Interface mutations in a nanobody designed against the DNA polymerase III epsilon subunit

The target was a DNA polymerase III epsilon subunit from the Terrabacteria group, and the sequence used may represent a single domain of the protein. In bacteria, epsilon is known as the proofreading exonuclease of the replicative polymerase.

Target sequence: MTLSAGIAPGRRGGTGVIEQQVDAAWWRAVSWAREVCADPTAVYLDTETTGLGGDAEVVDIALVSADGRVLLDTLVRPQGPIPAAASRIHGIVAEDVRWAPGWDEVHAELCALLHGRAVVVYNADYDRRIVSQCCQRHRLADVAARWHCAMRQYAVFRGEGAGRRGHRWHRLEHAAVSFGAAPGGHRALGDALSCRAVVLGMAAAEA

Starting nanobody (VHH) sequence: DVQLQASGGGSVQAGGSLRLSCVASQNLLVFLAMGWYRQVPGSQRERVALIAGDRLFYAGSVEGRFTISRDNAKNSIYLQMNNLKPEDSAVYYCRALYGDSYWGQGTQVTVSS

Structure prediction before any mutation:
């Protein structure tokens, strides 16, 4: 057995309280990933946005099914501008979204696709917040789904301390590479696929 | 299992009209949204029209020319396509959404100049 990038290998050295605690947390992350992979209705979501602040909007969104099919892959026309700083990251400029659907149309499709599903996101708090901001701007109901964060679970899987509390977080591209998957691009679909690869990698891990 | 059967494609001169039909194997009210999508070779499927509850949405490129409609008694949705242009040539698919995505088989639309 070999973990591709984790620090909590199976039973190898001596035993101790610290090793048992790492193994237990590691198993909780693995068990979570296996539960997600066993759910044929789970989906993987990613977005690209106009920024990080309270006025940020979604400009690209993708959903990938449990078995890797693309359920949604669309640009989104924001109400506000796309700042150059955001465009430098994801490559999306105003001309690209000129004919794209607005959030109200994407929201209707998104709600229909997410009905009753677990939604897995790498850094779910971020994407969930921006999605909620778009809903509020358009006076639409928030998206009802069971949100899971693969980034938090991967941090537990890696087991690296982050000072007084919690585990170090890792960038999606690093997590994907740790399982031998290609890093995502700067677009939502590539990153949703990378998120799925991370969850599959954790689910396949053995002690 | 849900089955969707699309029909009504064909060849037409620019400026002409076609009507696509999609019949579902069950009552349409179980779906949260239904719509029409199209795909040209080498591209991703593009949403053309969507109906969700009482709301209708259209891609900007077809607004004013295409009309989606629903007949719940016949378990069918339709796409009326008027003033067709060569850039409307594509394979058209109907889709129904309820947590999962159900696709009809494609129907070819070819618009010649």
């Amino acid at each position: 057995m070999t973990l591709s990038a984790g620090i909590a290998p199976g039973r190898r050295g001596g035993t101790g309280v610290i090793e048992q605690q790492v193994d237990a947390a590691w198993w909780r992350a693995v068990s979570w990933a296996r539960e997600v992979c066993a759910d044929p209705t789970a989906v993987y979501l990613d977005t690209e946005t106009t920024g990080l602040g309270g006025d940020a909007e979604v400009v690209d969104i993708a959903l990938v099914s449990a078995d890797g099919r693309v359920l949604l892959d669309t640009l989104v026309r924001p109400q506000g501008p796309i700042p150059a700083a955001a465009s430098r990251i994801h490559g999306i400029v105003a001309e690209d979204v000129r004919w794209a659907p607005g959030w109200d149309e994407v929201h209707a499709e998104l709600c229909a696709l997410l009905h009753g599903r677990a939604v897995v996101v790498y850094n779910a708090d971020y994407d969930r917040r921006i999605v909620s901001q778009c809903c509020q701007r358009h006076r639409l109901a928030d998206v009802a789904a069971r949100w899971h964060c693969a980034m938090r679970q991967y941090a537990v899987f890696r087991g690296e301390g982050a000072g007084r509390r919690g585990h170090r977080w890792h960038r999606l591209e690093h997590a994907a590479v740790s399982f031998g998957a290609a890093p995502g691009g700067h677009r939502a679909l590539g990153d949703a696929l990378s998120c799925r690869a991370v969850v599959l990698g954790m689910a396949a891990a053995e002690a | 299992d849900v089955q969707l059967q699309a029909s009504g494609g064909g060849s037409v001169q620019a400026g002409g009209s076609l009507r696509l039909s999609c019949v579902a194997s069950q009552n349409l009210l179980v779906f949260l949204a239904m719509g029409w999508y199209r795909q040209v070779p080498g591209s991703q499927r593009e949403r053309v029209a969507l109906i969700a509850g009482d709301r209708l949405f259209y891609a900007g490129s077809v607004e004013g020319r295409f009309t989606i409609s629903r007949d719940n008694a016949k378990n069918s949705i339709y796409l009326q396509m008027n003033n067709l242009k060569p850039e409307d040539s594509a394979v058209y698919y109907c889709r129904a959404l309820y947590g999962d995505s159900y696709w009809g088989q494609g129907t070819q639309v070819t618009v010649s100049s």

Residues were numbered sequentially along each chain, without an antibody numbering scheme. The site centred on a helical stretch of the target that presented the acidic Asp104, Glu105 and Glu109 beside the nonpolar Ala108, Ala112 and Leu113. Around it lay Leu71 on a strand and the loop residues Arg69, Trp99, Pro101, His115 and Arg117. All structures, and all verdicts on whether a mutation strengthened, weakened or maintained binding, came from computation rather than measurement. Each step was made on the running best, initially the starting nanobody, and compared with it.

1. Mutating Phe57 to Asp in CDR2 was expected to reduce affinity. The phenylalanine had packed against Asp104, Glu105 and Ala108 of the target, whereas the variant could not be placed with confidence. Aspartate probably removed a broad packing surface while bringing a negative charge close to two carboxylates. The starting design remained the running best.

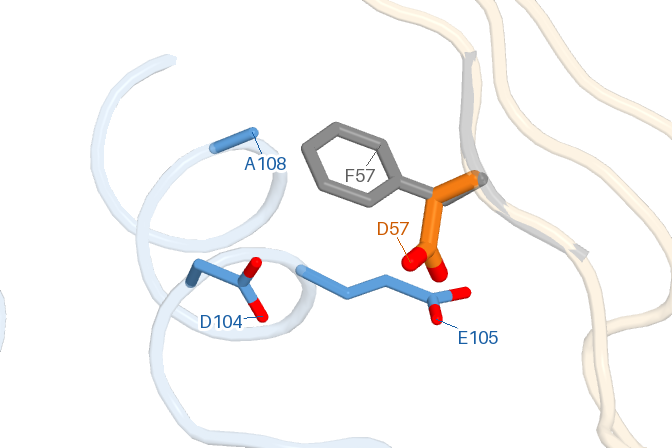
Phe57 to Asp, overlaid on the earlier pose near target Asp104, Glu105 and Ala108, with the old side chain in gray, the new one in orange and target residues in blue. These views use one predicted model apiece and draw its polar contacts as dashes; the description keeps to bonds found in a majority of the models.

2. With Leu97 changed to Asn in CDR3, the nanobody was predicted to bind worse. Leu97 had rested on Glu109, Ala112 and Leu113 of the target helix, and no reliable pose emerged for its replacement. Asparagine is similar in size, but its amide needs hydrogen-bond partners that this largely nonpolar patch presumably could not supply. Leucine was retained.

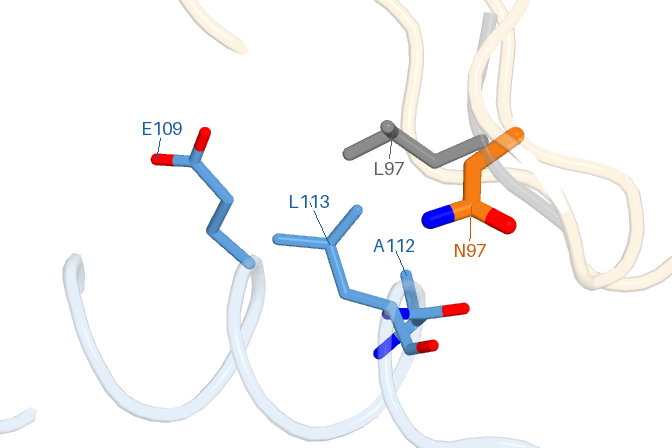
Leu97 to Asn, overlaid on the earlier pose, with target Glu109, Ala112 and Leu113.

3. Three mutations, Ala52 to Ser in CDR2 with Tyr98 to Asn and Ser101 to Asn in CDR3, were together expected to enhance affinity. Position 52 only grazed target Ala108, before and after. Tyr98 had packed against and hydrogen-bonded to target His115, whereas Asn98 merely brushed Ala112 and His115. Position 101 exchanged light contact with target Leu71 and Leu113 for light contact with Leu71 and Arg117. The nanobody's Asp100 also lost its salt bridge to target Arg69. These contacts did not explain the gain, and no single mutation could be credited. The triple mutant became the running best.

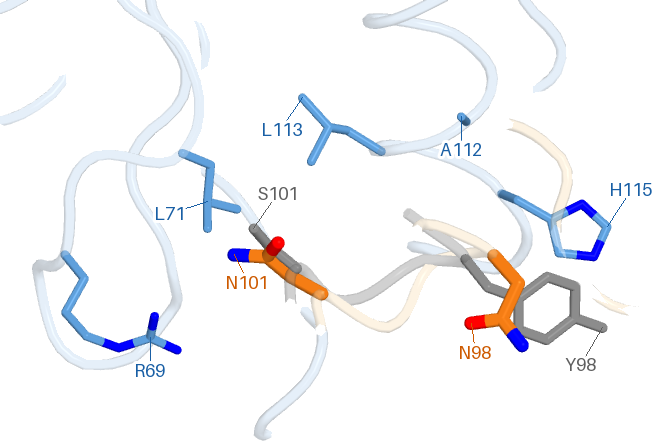
Tyr98 to Asn and Ser101 to Asn, with target Arg69, Leu71, Ala112, Leu113 and His115.

4. The combination of Leu32 to Ser in CDR1, Ser52 to Lys and Asn101 to His was predicted to bind far worse. Leu32 had packed against target Ala112 and His115, while the other two residues had lain at the fringe of the interface, Ser52 by Ala108 and Asn101 by Leu71 and Arg117. The variant had no dependable placement. The larger lysine or histidine may have crowded the interface, but the three effects could not be separated, and all three mutations were discarded.

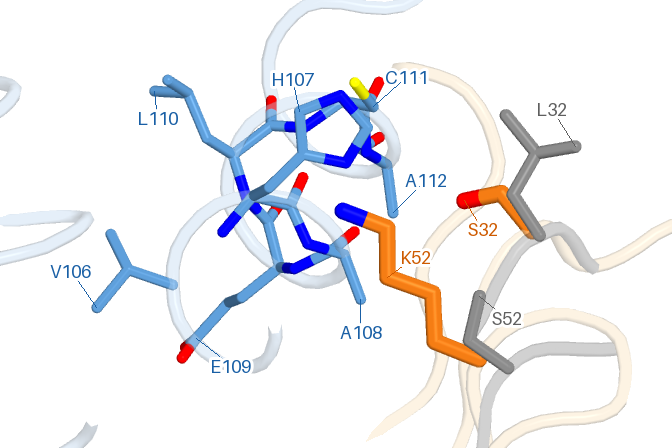
Leu32 to Ser and Ser52 to Lys, overlaid on the earlier pose beside the target segment from Val106 to Ala112.

5. A large reduction in affinity was expected from Gly99 to Pro in CDR3. The glycine had used its main chain to form hydrogen bonds with the backbone of target Ala112 and with Arg117, and the proline variant yielded no convincing complex. Proline lacks an amide hydrogen and restricts backbone torsion, either of which could have disrupted this close approach. Gly99 stayed.

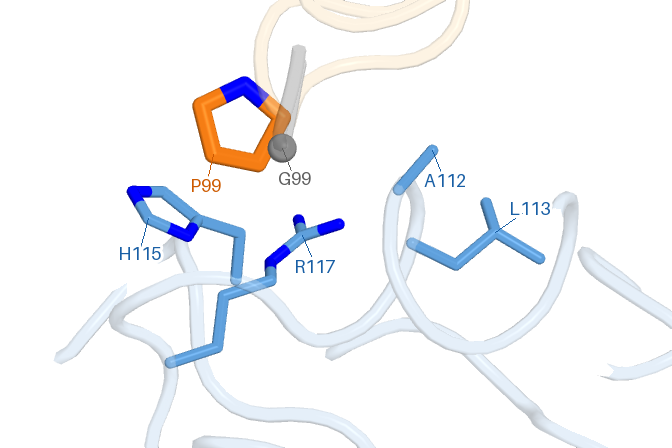
Gly99 to Pro, with target Ala112, Leu113, His115 and Arg117.

6. The nanobody was predicted to bind better after mutation of Tyr58 to Ser in CDR2. Both side chains made only marginal contact with target Glu105, so direct interactions offered no explanation. An indirect effect on the neighbouring Phe57 or on the shape of the loop was possible. Ser58 was carried forward in the new running best.

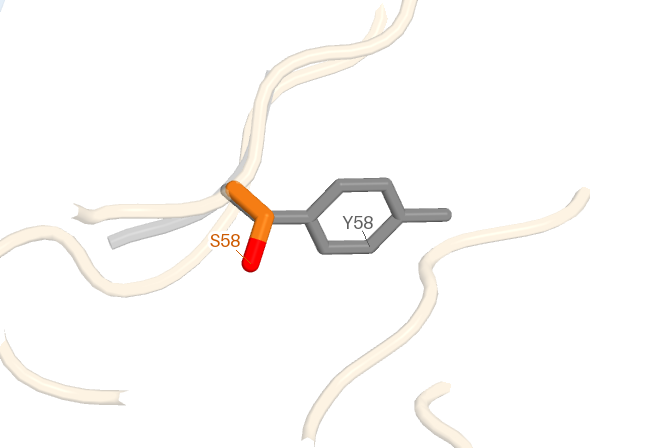
Tyr58 to Ser, with no target residue near enough to be drawn.

7. Leu32 to Gly, made alone, was expected to enhance affinity greatly. The leucine's packing against target Ala112 and His115 gave way to a faint contact with Ala112, and other parts of the interface shifted. The nanobody's framework residue Arg47 gained a hydrogen bond to the backbone of target Trp99 and packing against Pro101, while its Leu97 gained packing against Glu109. At the same time, target Glu109 lost its hydrogen bond from the nanobody's Tyr37 and its packing and salt bridge with Arg47. Removing the side chain, or freeing the CDR1 backbone, may have let the nanobody settle more favourably on the helix. Serine at this position had been tried only alongside two other mutations, so step 4 did not test that idea. The glycine variant became the running best.

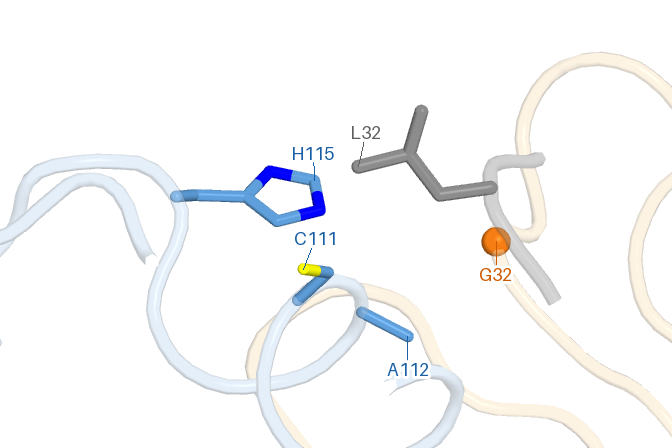
Leu32 to Gly, with target Cys111, Ala112 and His115.

8. When Ala33 to Gly in CDR1 was combined with Leu97 to His and Asn101 to Ser, much worse binding was predicted. In the running best, Ala33 lightly touched target Ala108 and Ala112, Leu97 packed on Glu109, Ala112 and Leu113, and Asn101 now formed a hydrogen bond to the backbone of Leu71. The variant's position on the target was left uncertain. A polar residue at position 97 was a plausible cause in light of step 2, although the other mutations could have contributed. None was kept.

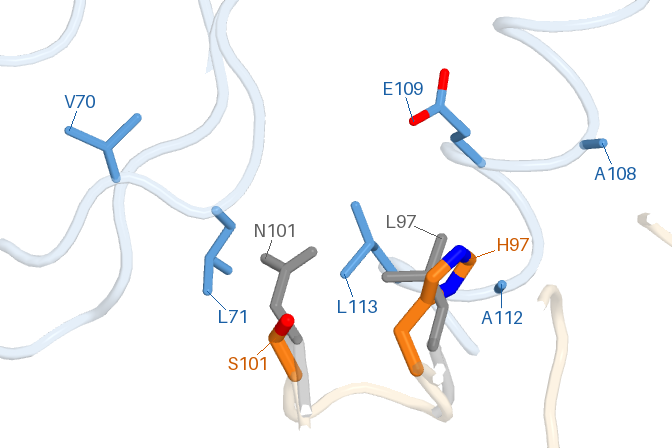
Leu97 to His and Asn101 to Ser, overlaid on the earlier pose, with target Val70, Leu71, Ala108, Glu109, Ala112 and Leu113.

9. Leu50 to Phe in CDR2 was expected to reduce affinity. Both residues packed against target Glu105 and Glu109, whose methylene groups offer nonpolar surface beneath the charged tips. The unchanged partners did not account for the loss, though a rigid ring may have fitted this space less well than a branched aliphatic chain. The running best kept Leu50.

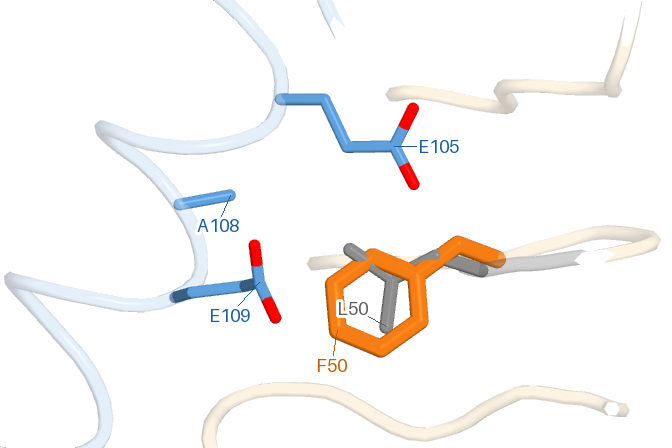
Leu50 to Phe, with target Glu105, Ala108 and Glu109.

10. Far worse binding was predicted for Leu50 to Thr together with Ser52 to Asn and Asn101 to Asp. No trustworthy pose remained to replace the packing of Leu50 on target Glu105 and Glu109, the slight contact of Ser52 with Ala108, or the hydrogen bond from Asn101 to Leu71. Threonine offers less nonpolar reach than leucine, and aspartate cannot donate a side-chain hydrogen bond as asparagine can. Either difference might have mattered, and the set was dropped.

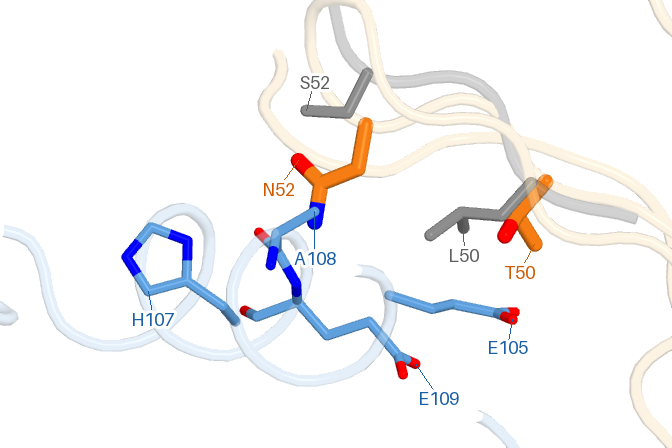
Ser52 to Asn and Leu50 to Thr, overlaid on the earlier pose, with target Glu105, His107, Ala108 and Glu109.

11. On its own, Leu50 to Ala was expected to reduce affinity sharply. The variant could not be docked with any assurance, and a methyl group was probably too short to cover target Glu105 and Glu109 as leucine had. Taken with step 9, this suggested a need for a medium-sized hydrophobic side chain, with too little bulk costing more than too much. Leu50 was again retained.

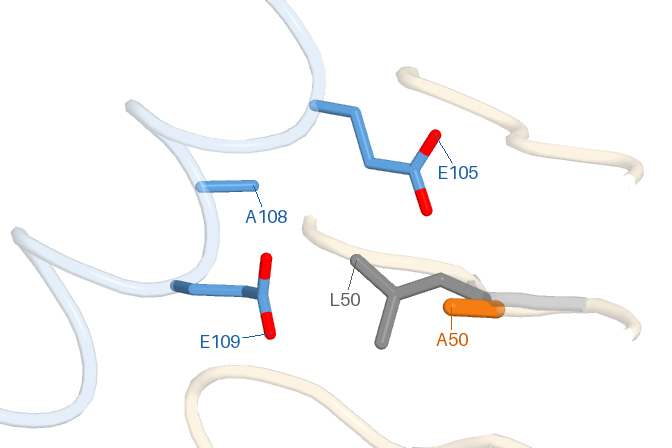
Leu50 to Ala, overlaid on the earlier pose, with target Glu105, Ala108 and Glu109.

12. Asn98 to Ser left the predicted affinity essentially unchanged. Asparagine had skimmed target Ala112 and His115, and serine skimmed Ala112 alone. Neither small polar side chain appeared to contribute much, even though the residues on both sides made close contacts. The running best continued with Asn98.

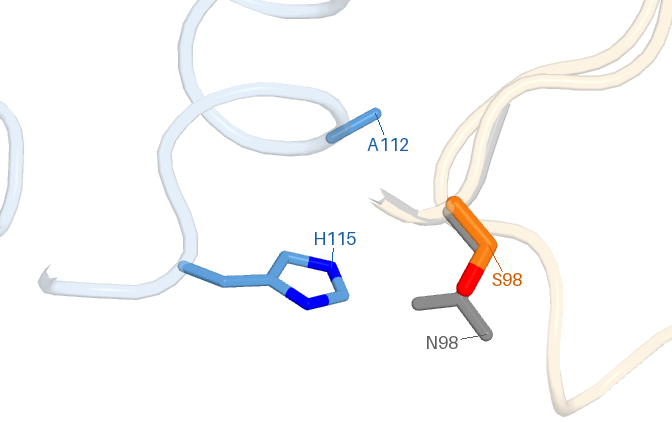
Asn98 to Ser, with target Ala112 and His115.

13. Reversing a CDR3 charge by mutating Arg95 to Asp was expected to reduce affinity severely. Arg95 had formed a salt bridge with target Glu109, whereas Asp95 made no persistent contact and the nanobody adopted a different pose. A carboxylate facing the acidic helix would likely have turned attraction into repulsion. The mutation was not adopted.

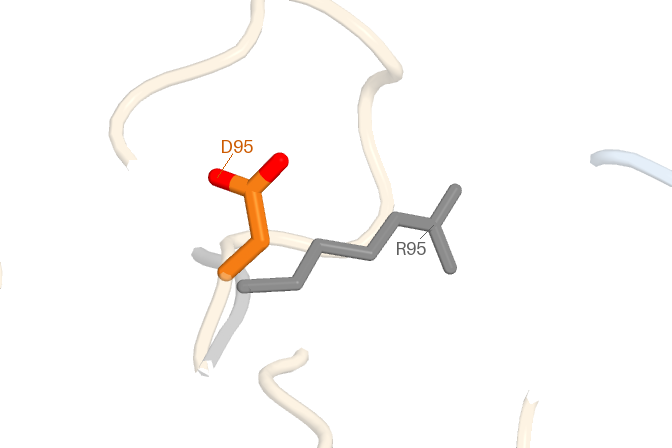
Arg95 to Asp, with the earlier nanobody overlaid on the new pose and no target residue near enough to be drawn.

14. A variant carrying Leu50 to Phe, Arg95 to Val and Leu97 to Asp was predicted to bind far worse. All three original residues had contacted target Glu109, Arg95 through its salt bridge and the leucines through packing, which also took in Glu105, Ala112 and Leu113. No credible binding arrangement was found for the variant. Phe50 had been unfavourable alone, and removing a positive charge while adding a negative one probably compounded the loss, although the individual shares were unknown. The running best stood.

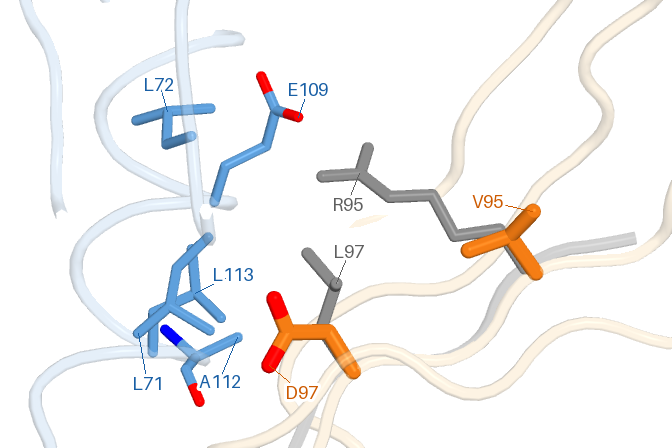
Leu97 to Asp and Arg95 to Val, overlaid on the earlier pose, with target Leu71, Leu72, Glu109, Ala112 and Leu113.

15. Leu28 to Ile in CDR1 was predicted to bind about as well as the running best. Neither isomer made lasting contact with the target, consistent with a conservative exchange outside the interface. Leu28 was left in place.

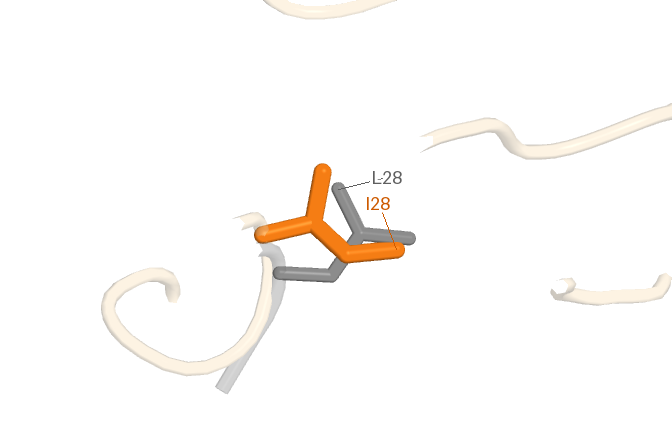
Leu28 to Ile, with no target residue near enough to be drawn.

The best design overall was the one reached in step 7, which carried Leu32 to Gly, Ala52 to Ser, Tyr58 to Ser, Tyr98 to Asn and Ser101 to Asn. It was predicted to bind far better than the starting nanobody, and its interface was modelled with confidence.

Final sequence: DVQLQASGGGSVQAGGSLRLSCVASQNLLVFGAMGWYRQVPGSQRERVALISGDRLFSAGSVEGRFTISRDNAKNSIYLQMNNLKPEDSAVYYCRALNGDNYWGQGTQVTVSS

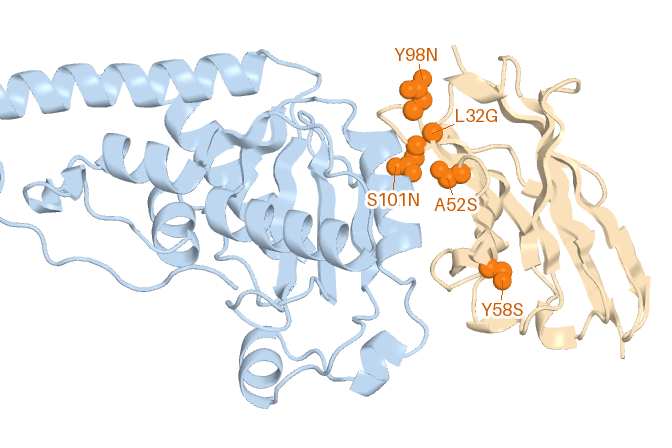
The final complex, with the target in pale blue, the nanobody in pale orange and the side chains that differ from the start as orange spheres.

Against this target, the predictions favoured a binder that met the acidic helix with both positive charge and hydrophobic packing. In the final model, the nanobody's Arg95 paired with target Glu109, and its Arg47, which was never mutated, paired with Glu105 while also contacting Trp99 and Pro101. Three nonpolar residues covered the helix: Phe57 over Asp104 and Glu105, a closely sized Leu50 over Glu105 and Glu109, and Leu97 over Glu109, Ala112 and Leu113. Further along CDR3, the main chain of Gly99 bonded to target Ala112 and Arg117, Asp100 once again formed a salt bridge with Arg69, and Asn101 bonded to the backbone of Leu71.

At the edges of the interface, the predictions preferred glycine to leucine at nanobody position 32 and serine to tyrosine at 58, and accepted either asparagine or serine at 98. They argued against acidic residues at 57 or 95, polar residues at 97, proline at 99, and either shrinking or enlarging Leu50.